Q: The target is bacterial large ribosomal subunit protein uL18: MKDKIEKRLRRKAHIKKVMKNNTKPRLCVFKSLNNIYAQVFSPDNNVLAQASSLSKGIKEKIKGHSGNVEAAKIVGMEIAELCKQKSIIDVAFDRNGYIYHGRVKALADAARENGLNF

The starting minibinder is: DDDDEGMMATVIDANGREYTGDVVYAEYRGRMRAAVMVPVNDAPLPYLLRRDGRLYRRNSNRPLFRVVSRRLLRRILRQLERVARRRGYRQ

The two are predicted to dock like this:
Amino acid sequence: MKDKIEKRLRRKAHIKKVMKNNTKPRLCVFKSLNNIYAQVFSPDNNVLAQASSLSKGIKEKIKGHSGNVEAAKIVGMEIAELCKQKSIIDVAFDRNGYIYHGRVKALADAARENGLNF
Amino acid sequence: DDDDEGMMATVIDANGREYTGDVVYAEYRGRMRAAVMVPVNDAPLPYLLRRDGRLYRRNSNRPLFRVVSRRLLRRILRQLERVARRRGYRQ
């Protein structure tokens, strides 16, 4: 009797720990051939911050094609600044099934260099 | 960066307003999903496409948009299958 109850409590604690790790805001990357998007979602899937190669202030900074590595760096810098303005520092990075290289890596590296922790 | 085709989708809201946005492919709960980056209020947001052509916010069963045609829907779903296989996702 007691051993079964303790097993249930240990399993419940493990599940709660996994759910707690999923309670951070998520920095999600989306990309297409022509654009890259960074969005930070609350655990409830509300948008806390967003930046993309289409954002007004970012589009003006991009030299050349909006889908290049330089555009990804600028988007990463901007999403980090927006997060800092809202006191969001610790995030989970969600590469959304993309390979961690190229534009995805450039965005993530720039975000880290500009103060996000993940 | 050998990524997805440069597909755009036109979608319609409940009031008949049309929007055009990038089609993107991203993992959600272990499966590759198609989404359209719909520019509502000057902020492109991802809306998840279901097989009936309707578009939903994450974790919602309330459809907010639909793709404009069955032909477009078939093109997106076919491309989703190709992307899922290329990235190693079972559909």

All structures and effects on binding here are computed rather than measured, with a model scoring each interface.

The first candidate is V24R+L45S+R57H. Binder V24 and L45 rest against target F30 and V47 respectively, and binder R57 hydrogen-bonds to the backbone of target N45. What happens?

A: The modelled interface deteriorates sharply, and the binder cannot be placed reliably. Losing hydrophobic contacts is a plausible cause, though no single mutation can be blamed.

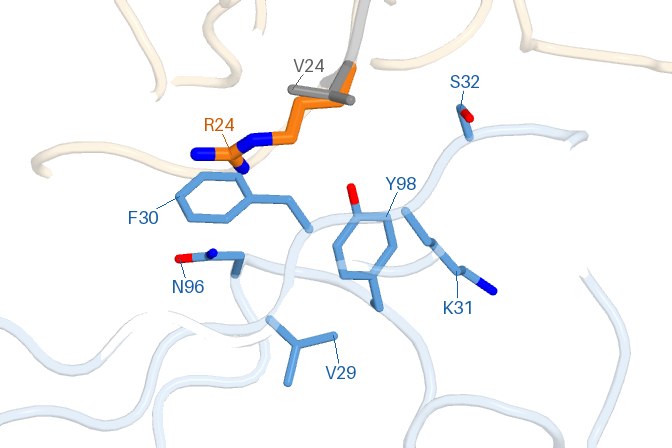
V24R is overlaid on the earlier pose, with the old side chain gray, the new one orange, and target residues including F30 and Y98 blue. In every panel, a dashed line is a polar contact in that particular model; a bond that most other predictions lack is treated as absent in the text.

Q: And D3E+A26L+R58N? Binder D3 forms salt bridges with target K31 and R103, binder A26 touches target F30 and N96, and binder R58 meets target N45 near the like-charged target R26.

A: This is inferior by the score. Binder N58 bonds to target N45's backbone, but the salt bridges go, as do backbone hydrogen bonds from binder Y25 and E27 to target Y98 and N96. The larger leucine may push that strand away.

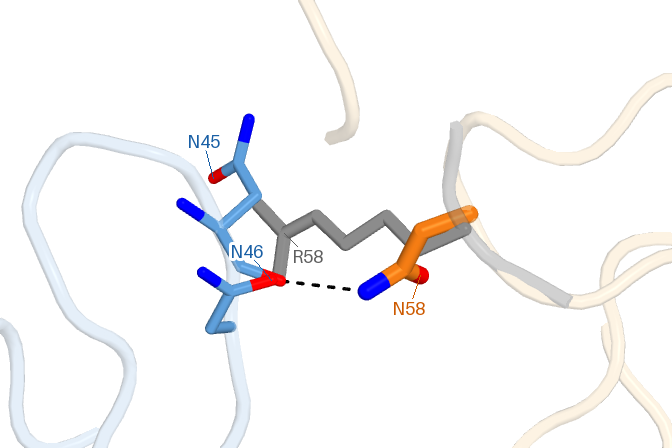
R58N is shown beside target N45 and N46.

Q: What about V23I, where the valine only grazes target S32?

A: The score is essentially unchanged. Isoleucine is just as peripheral, and the starting sequence remains the working design.

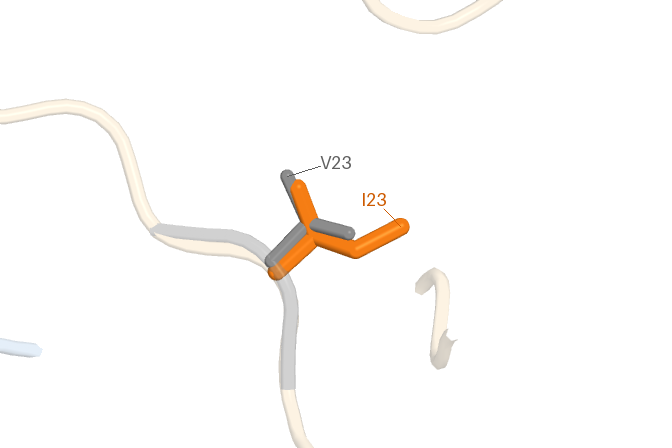
V23I appears with no target residue close enough to draw.

Q: Binder D22 hydrogen-bonds to target S32, N35 and Y37, binder E27 pairs backbones with target N96, and binder M37 lies against target F30 and Y37. What does D22A+E27D+M37F do?

A: It is far inferior by the score, with no dependable placement. Alanine cannot make aspartate's side-chain bonds, and a rigid phenylalanine may fit less well than flexible methionine.

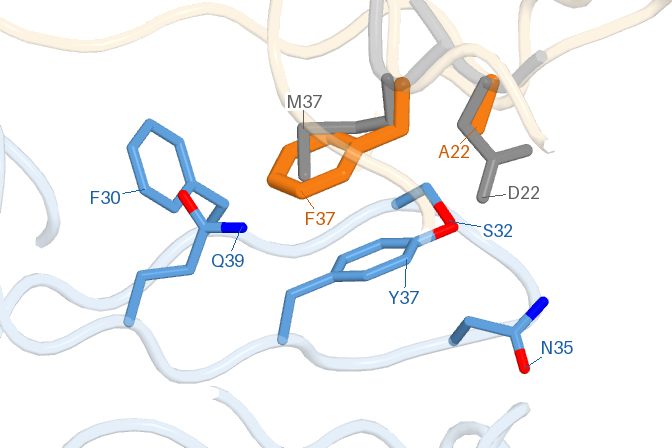
M37F and D22A are shown with target F30, S32, N35 and Y37.

Q: How does D3T+R87Y+Y89T fare? Binder D3 bridges to target K31 and R103, while binder R87 and Y89 touch target Y98 and G97 respectively.

A: It scores about level and is not kept. Neither threonine holds a contact, but binder Y87 meets target K12, which also gains a salt bridge from binder E27. These gains may offset the losses.

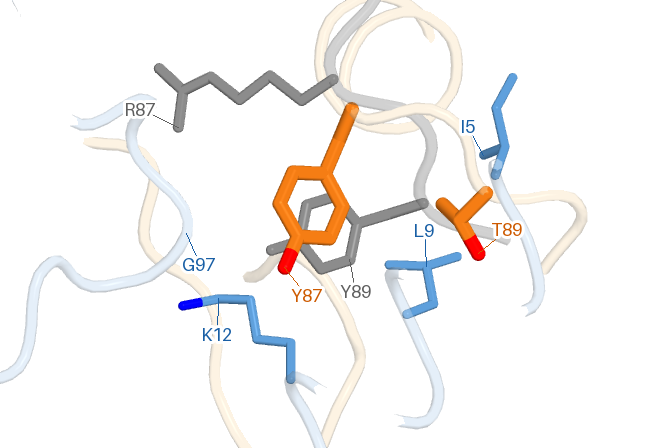
R87Y and Y89T appear with target I5, L9, K12 and G97.

Q: In G6S+A43R+V68R, the glycine skims target L33, the alanine skims target Q50, and the valine has no lasting contact. What follows?

A: The modelled interface improves, making this the working design. Binder S6 and D4 settle against target L33, and binder D4 takes over from D3 in bridging to target R103. A better seated N-terminal loop may be responsible, though the mutations are not separated.

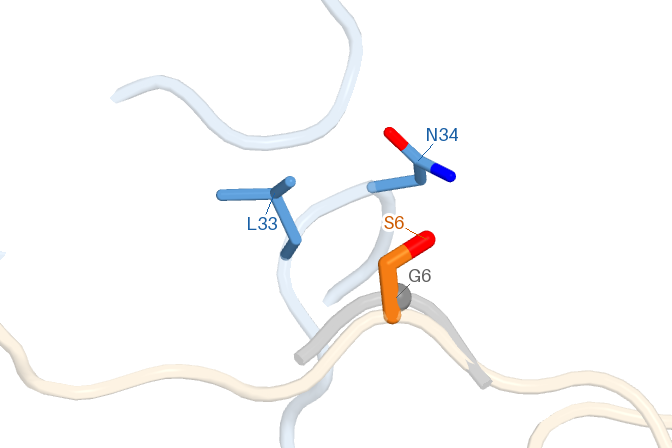
G6S is shown beside target L33 and N34.

Q: Next is E5D+A26W+A43's replacement changed again, R43Q. Binder E5 pairs backbones with target L33, binder A26 touches target F30 and N96, and binder R43 brushes target Q50.

A: The candidate is inferior by the score. Tryptophan keeps alanine's partners, but binder positions 5 and 27 lose their backbone bonds, and binder D4 loses target L33 and R103. New bonds from binder S6 and Y25 apparently fail to compensate.

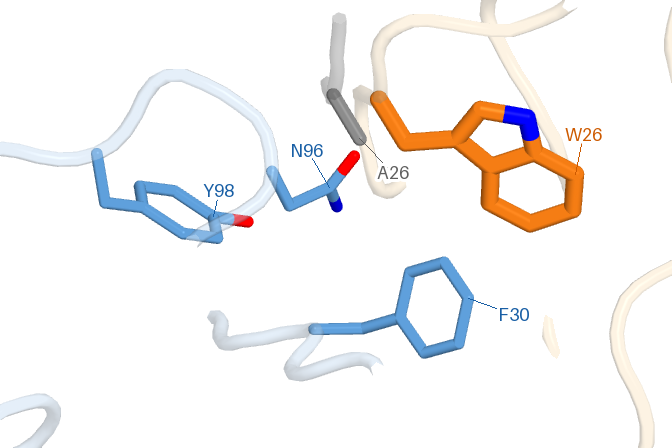
A26W appears with target F30, N96 and Y98.

Q: Does A35S matter, given that the alanine has no stable target contact?

A: The modelled interface improves, and the mutation joins the working design. Serine has no stable partner on the target either, so contacts do not explain the gain.

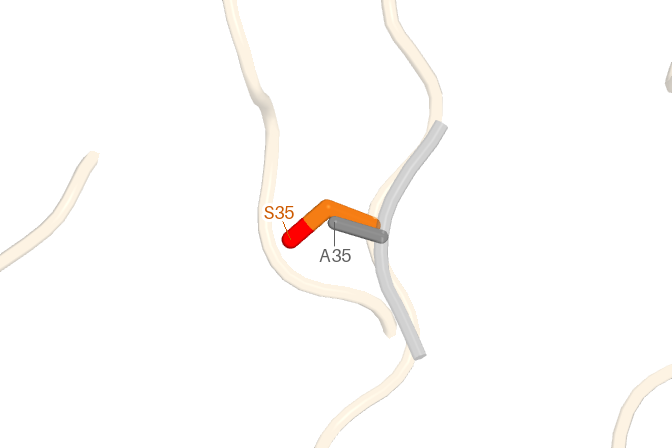
A35S is shown with no target residue in drawing range.

Q: What of E27A+P46T+R58Y? Binder E27 bonds to target N96, binder P46 nestles against target F30, Q39 and F41, and binder R58 touches target F41 and N45.

A: The modelled interface deteriorates. Threonine hydrogen-bonds to target Q39, but neither it nor tyrosine holds target F41, and the backbone bond to target N96 disappears. Those losses probably outweigh the new polar contact.

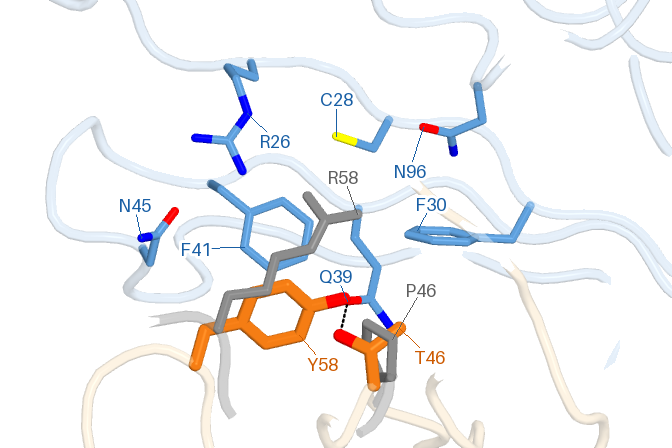
R58Y and P46T appear with target F30, Q39, F41 and N45.

Q: Binder Y25 makes a backbone hydrogen bond to target Y98. How does Y25I compare?

A: It scores much the same and is not adopted. The bond survives, presumably because the main chain can supply it without the ring.

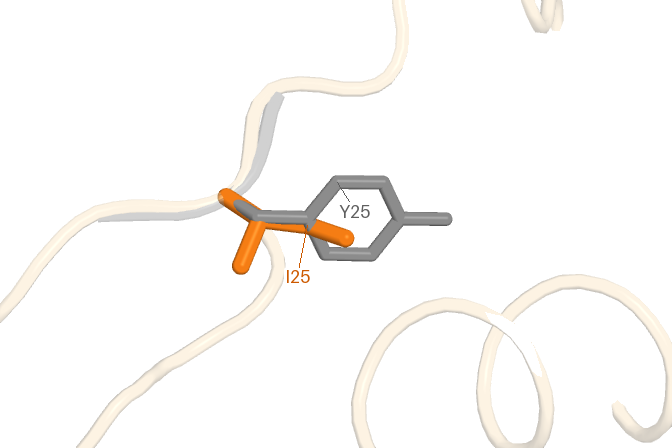
Y25I is shown without any nearby target residue to draw.

Q: And R43F, where the arginine lightly touches target Q50?

A: By the score, it is inferior. Phenylalanine touches that residue just as lightly, so the contacts offer no clear reason.

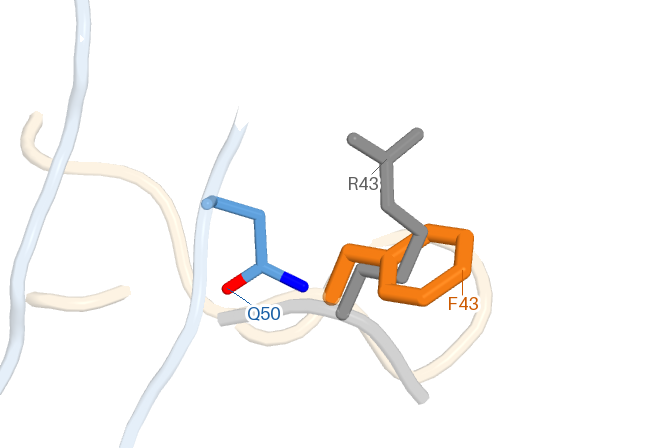
R43F appears beside target Q50.

Q: Consider D4I+D22L+P46L. Binder D4 bridges to target K31 and R103, binder D22 bonds to target S32, N35 and Y37, and binder P46 meets target F30, Q39 and F41.

A: The modelled interface deteriorates greatly, leaving the binder's position uncertain. Hydrocarbon side chains cannot replace either aspartate's polar bonds, which likely contributes, as may the loss of proline.

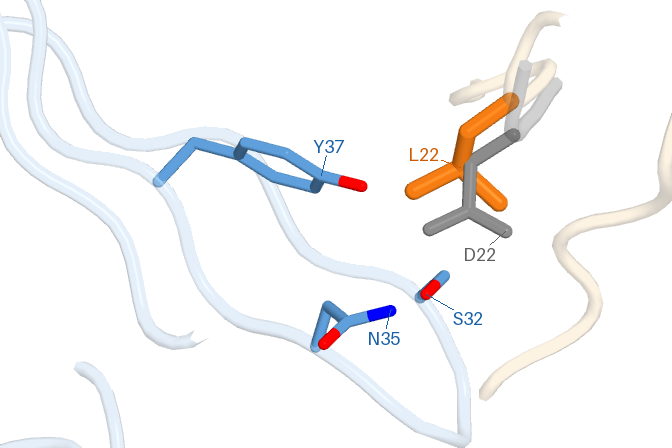
D22L is overlaid on the earlier pose near target S32, N35 and Y37.

Q: What about Y25W+P46Q+R87F? It changes that same proline and two binder residues that contact target Y98.

A: This one is inferior by the score. Glutamine keeps target F30 and makes a backbone bond to target Q39, but loses target F41. Neither new aromatic residue holds target Y98, and binder E5 and E27 lose their backbone bonds, suggesting a widely loosened fit.

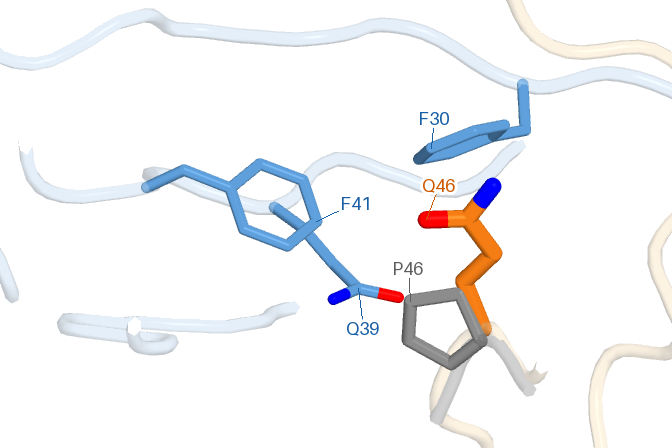
P46Q is shown with target F30, Q39 and F41.

Q: None of the residues replaced in M32L+L64A+L72M consistently touches the target. What is the result?

A: It is superior by the score and becomes the working design. The new residues also lack steady contacts, although binder N59 gains a hydrogen bond to target N46. The effect may be indirect, through the binder's own packing.

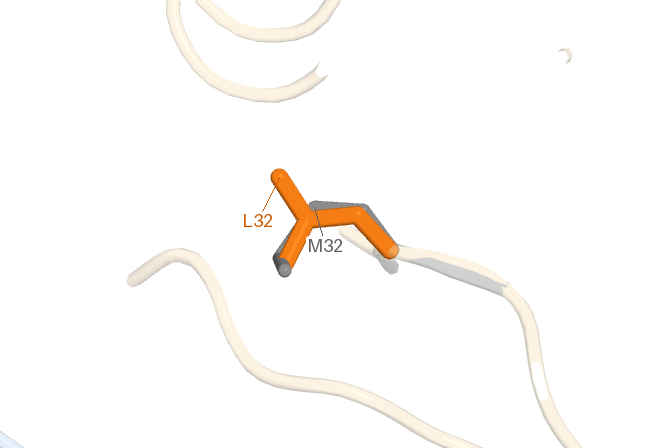
M32L appears with no target residue near enough to show.

Q: How about E27V+M37V+P44M? Binder E27 pairs with target N96, binder M37 covers target F30 and Y37, and binder P44 touches target Y37 and makes a backbone bond to target Q39.

A: The modelled interface deteriorates markedly. Binder V27 keeps its contacts and binder M44 adds target L54 and Q50, yet binder V37 loses target F30 and binder A26 loses target Y98. Valine at 37 may be too short to span both rings, though its effect is not isolated.

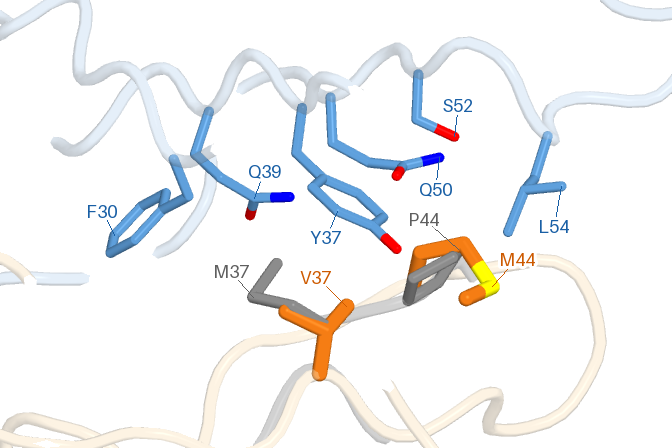
P44M and M37V appear with target F30, Y37, Q39, Q50 and L54.

Q: Binder N59 touches target N45 and hydrogen-bonds to target N46. What does N59A do?

A: The score hardly moves, and asparagine stays. Alanine keeps the contact with target N45 but drops the hydrogen bond, which suggests that bond is worth little.

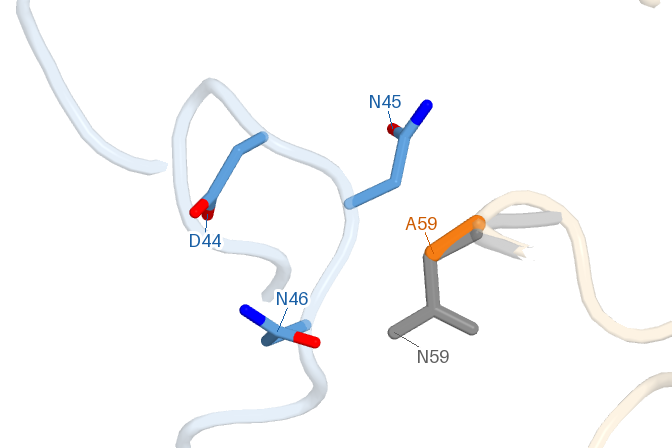
N59A is shown with target D44, N45 and N46.

Q: And V24T+L45H+P46L? The valine contacts target F30, the leucine target V47, and the proline target F30 and Q39.

A: The result is far inferior by the score. Binder T24 and L46 still reach target F30, but histidine gives up target V47, and binder L46 misses target Q39. Added polarity on a hydrophobic surface and the loss of proline's rigidity could both contribute.

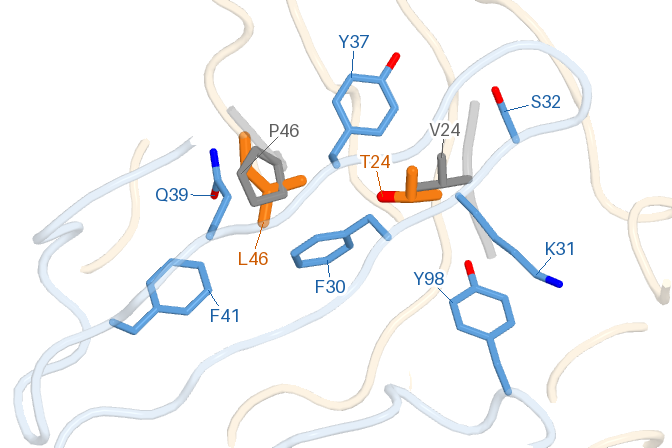
P46L and V24T appear with target F30, Y37, Q39 and F41.

Q: Binder R58 lies against target F41 and N45, close to the positive target R26. What comes of R58F?

A: The modelled interface holds level, so the working design stays. Phenylalanine removes the like-charge pairing and adds target F30, and the contacts do not explain why this brings no gain.

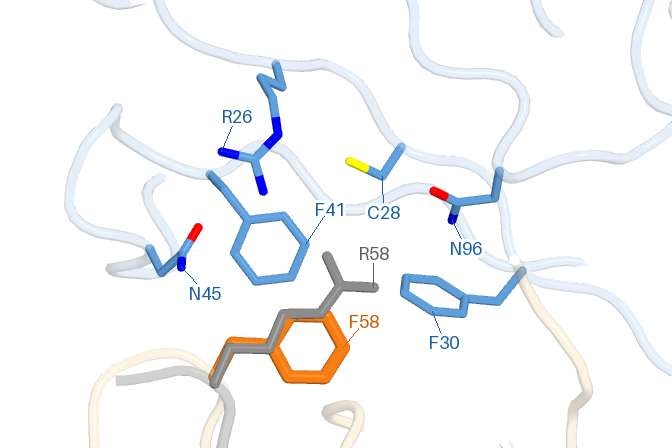
R58F is shown with target R26, F30, F41 and N45.

Q: What does R87Y do alone, with the arginine resting on target Y98?

A: The modelled interface deteriorates severely. Tyrosine only brushes target G97 and the binder shifts, separating its A26 from target Y98 and its M37 from target F30. Arginine seems to steady this pose. The same mutation is tolerated alongside D3T+Y89T in the starting design, so its cost appears to depend on context.

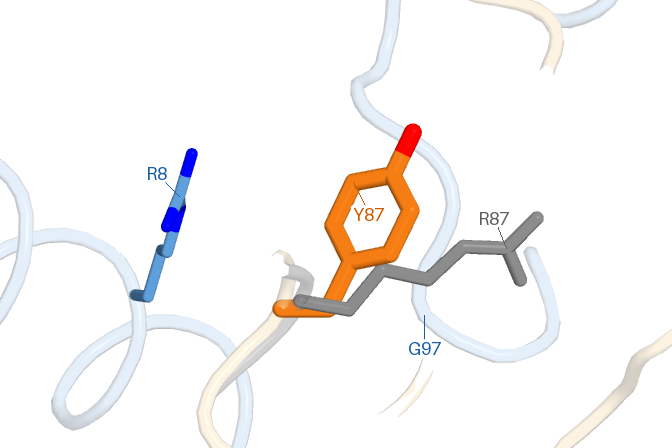
R87Y appears with target R8 and G97.

Q: Which design is best overall?

A: It carries G6S+M32L+A35S+A43R+L64A+V68R+L72M, is far superior to the start by the score, and has a confidently predicted interface: DDDDESMMATVIDANGREYTGDVVYAEYRGRLRASVMVPVNDRPLPYLLRRDGRLYRRNSNRPAFRVRSRRMLRRILRQLERVARRRGYRQ

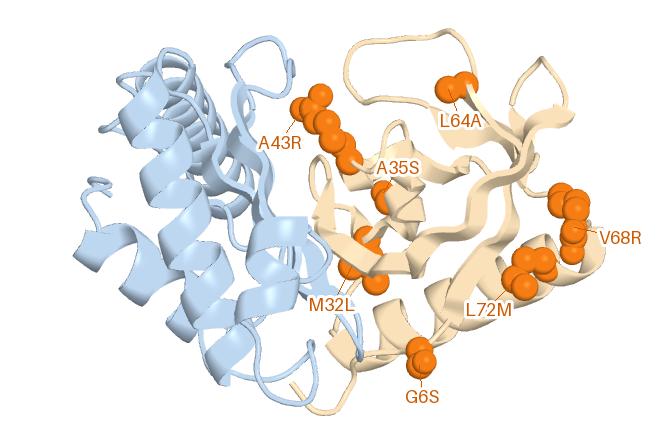
The final complex shows the target in pale blue and the binder in pale orange, with side chains changed from the start as orange spheres.

Q: What does this target want from a binder?

A: The predictions favor nonpolar cover for target F30, Y37 and V47: binder V24, a small A26, a long, flexible M37, and P44, L45 and P46. Around that patch, they favor binder D22 for hydrogen bonds to target S32, N35 and Y37, and an acidic loop near target K31 and R103, with binder S6 against target L33. Backbone bonds from binder positions 25 and 27 hold target Y98 and N96, and in this pose binder R87 also rests on target Y98.

They disfavor bulk at binder 26, polar replacements at 24 and 45, nonpolar ones at 4 and 22, and replacing M37 or P46, although that evidence comes from combined mutations. Alone, R43F and R87Y each lower predicted binding. Binder positions 23, 25, 58 and 59 tolerate the single changes tried, and the predicted gains come from mutations at the rim or away from the interface, with the central contacts preserved.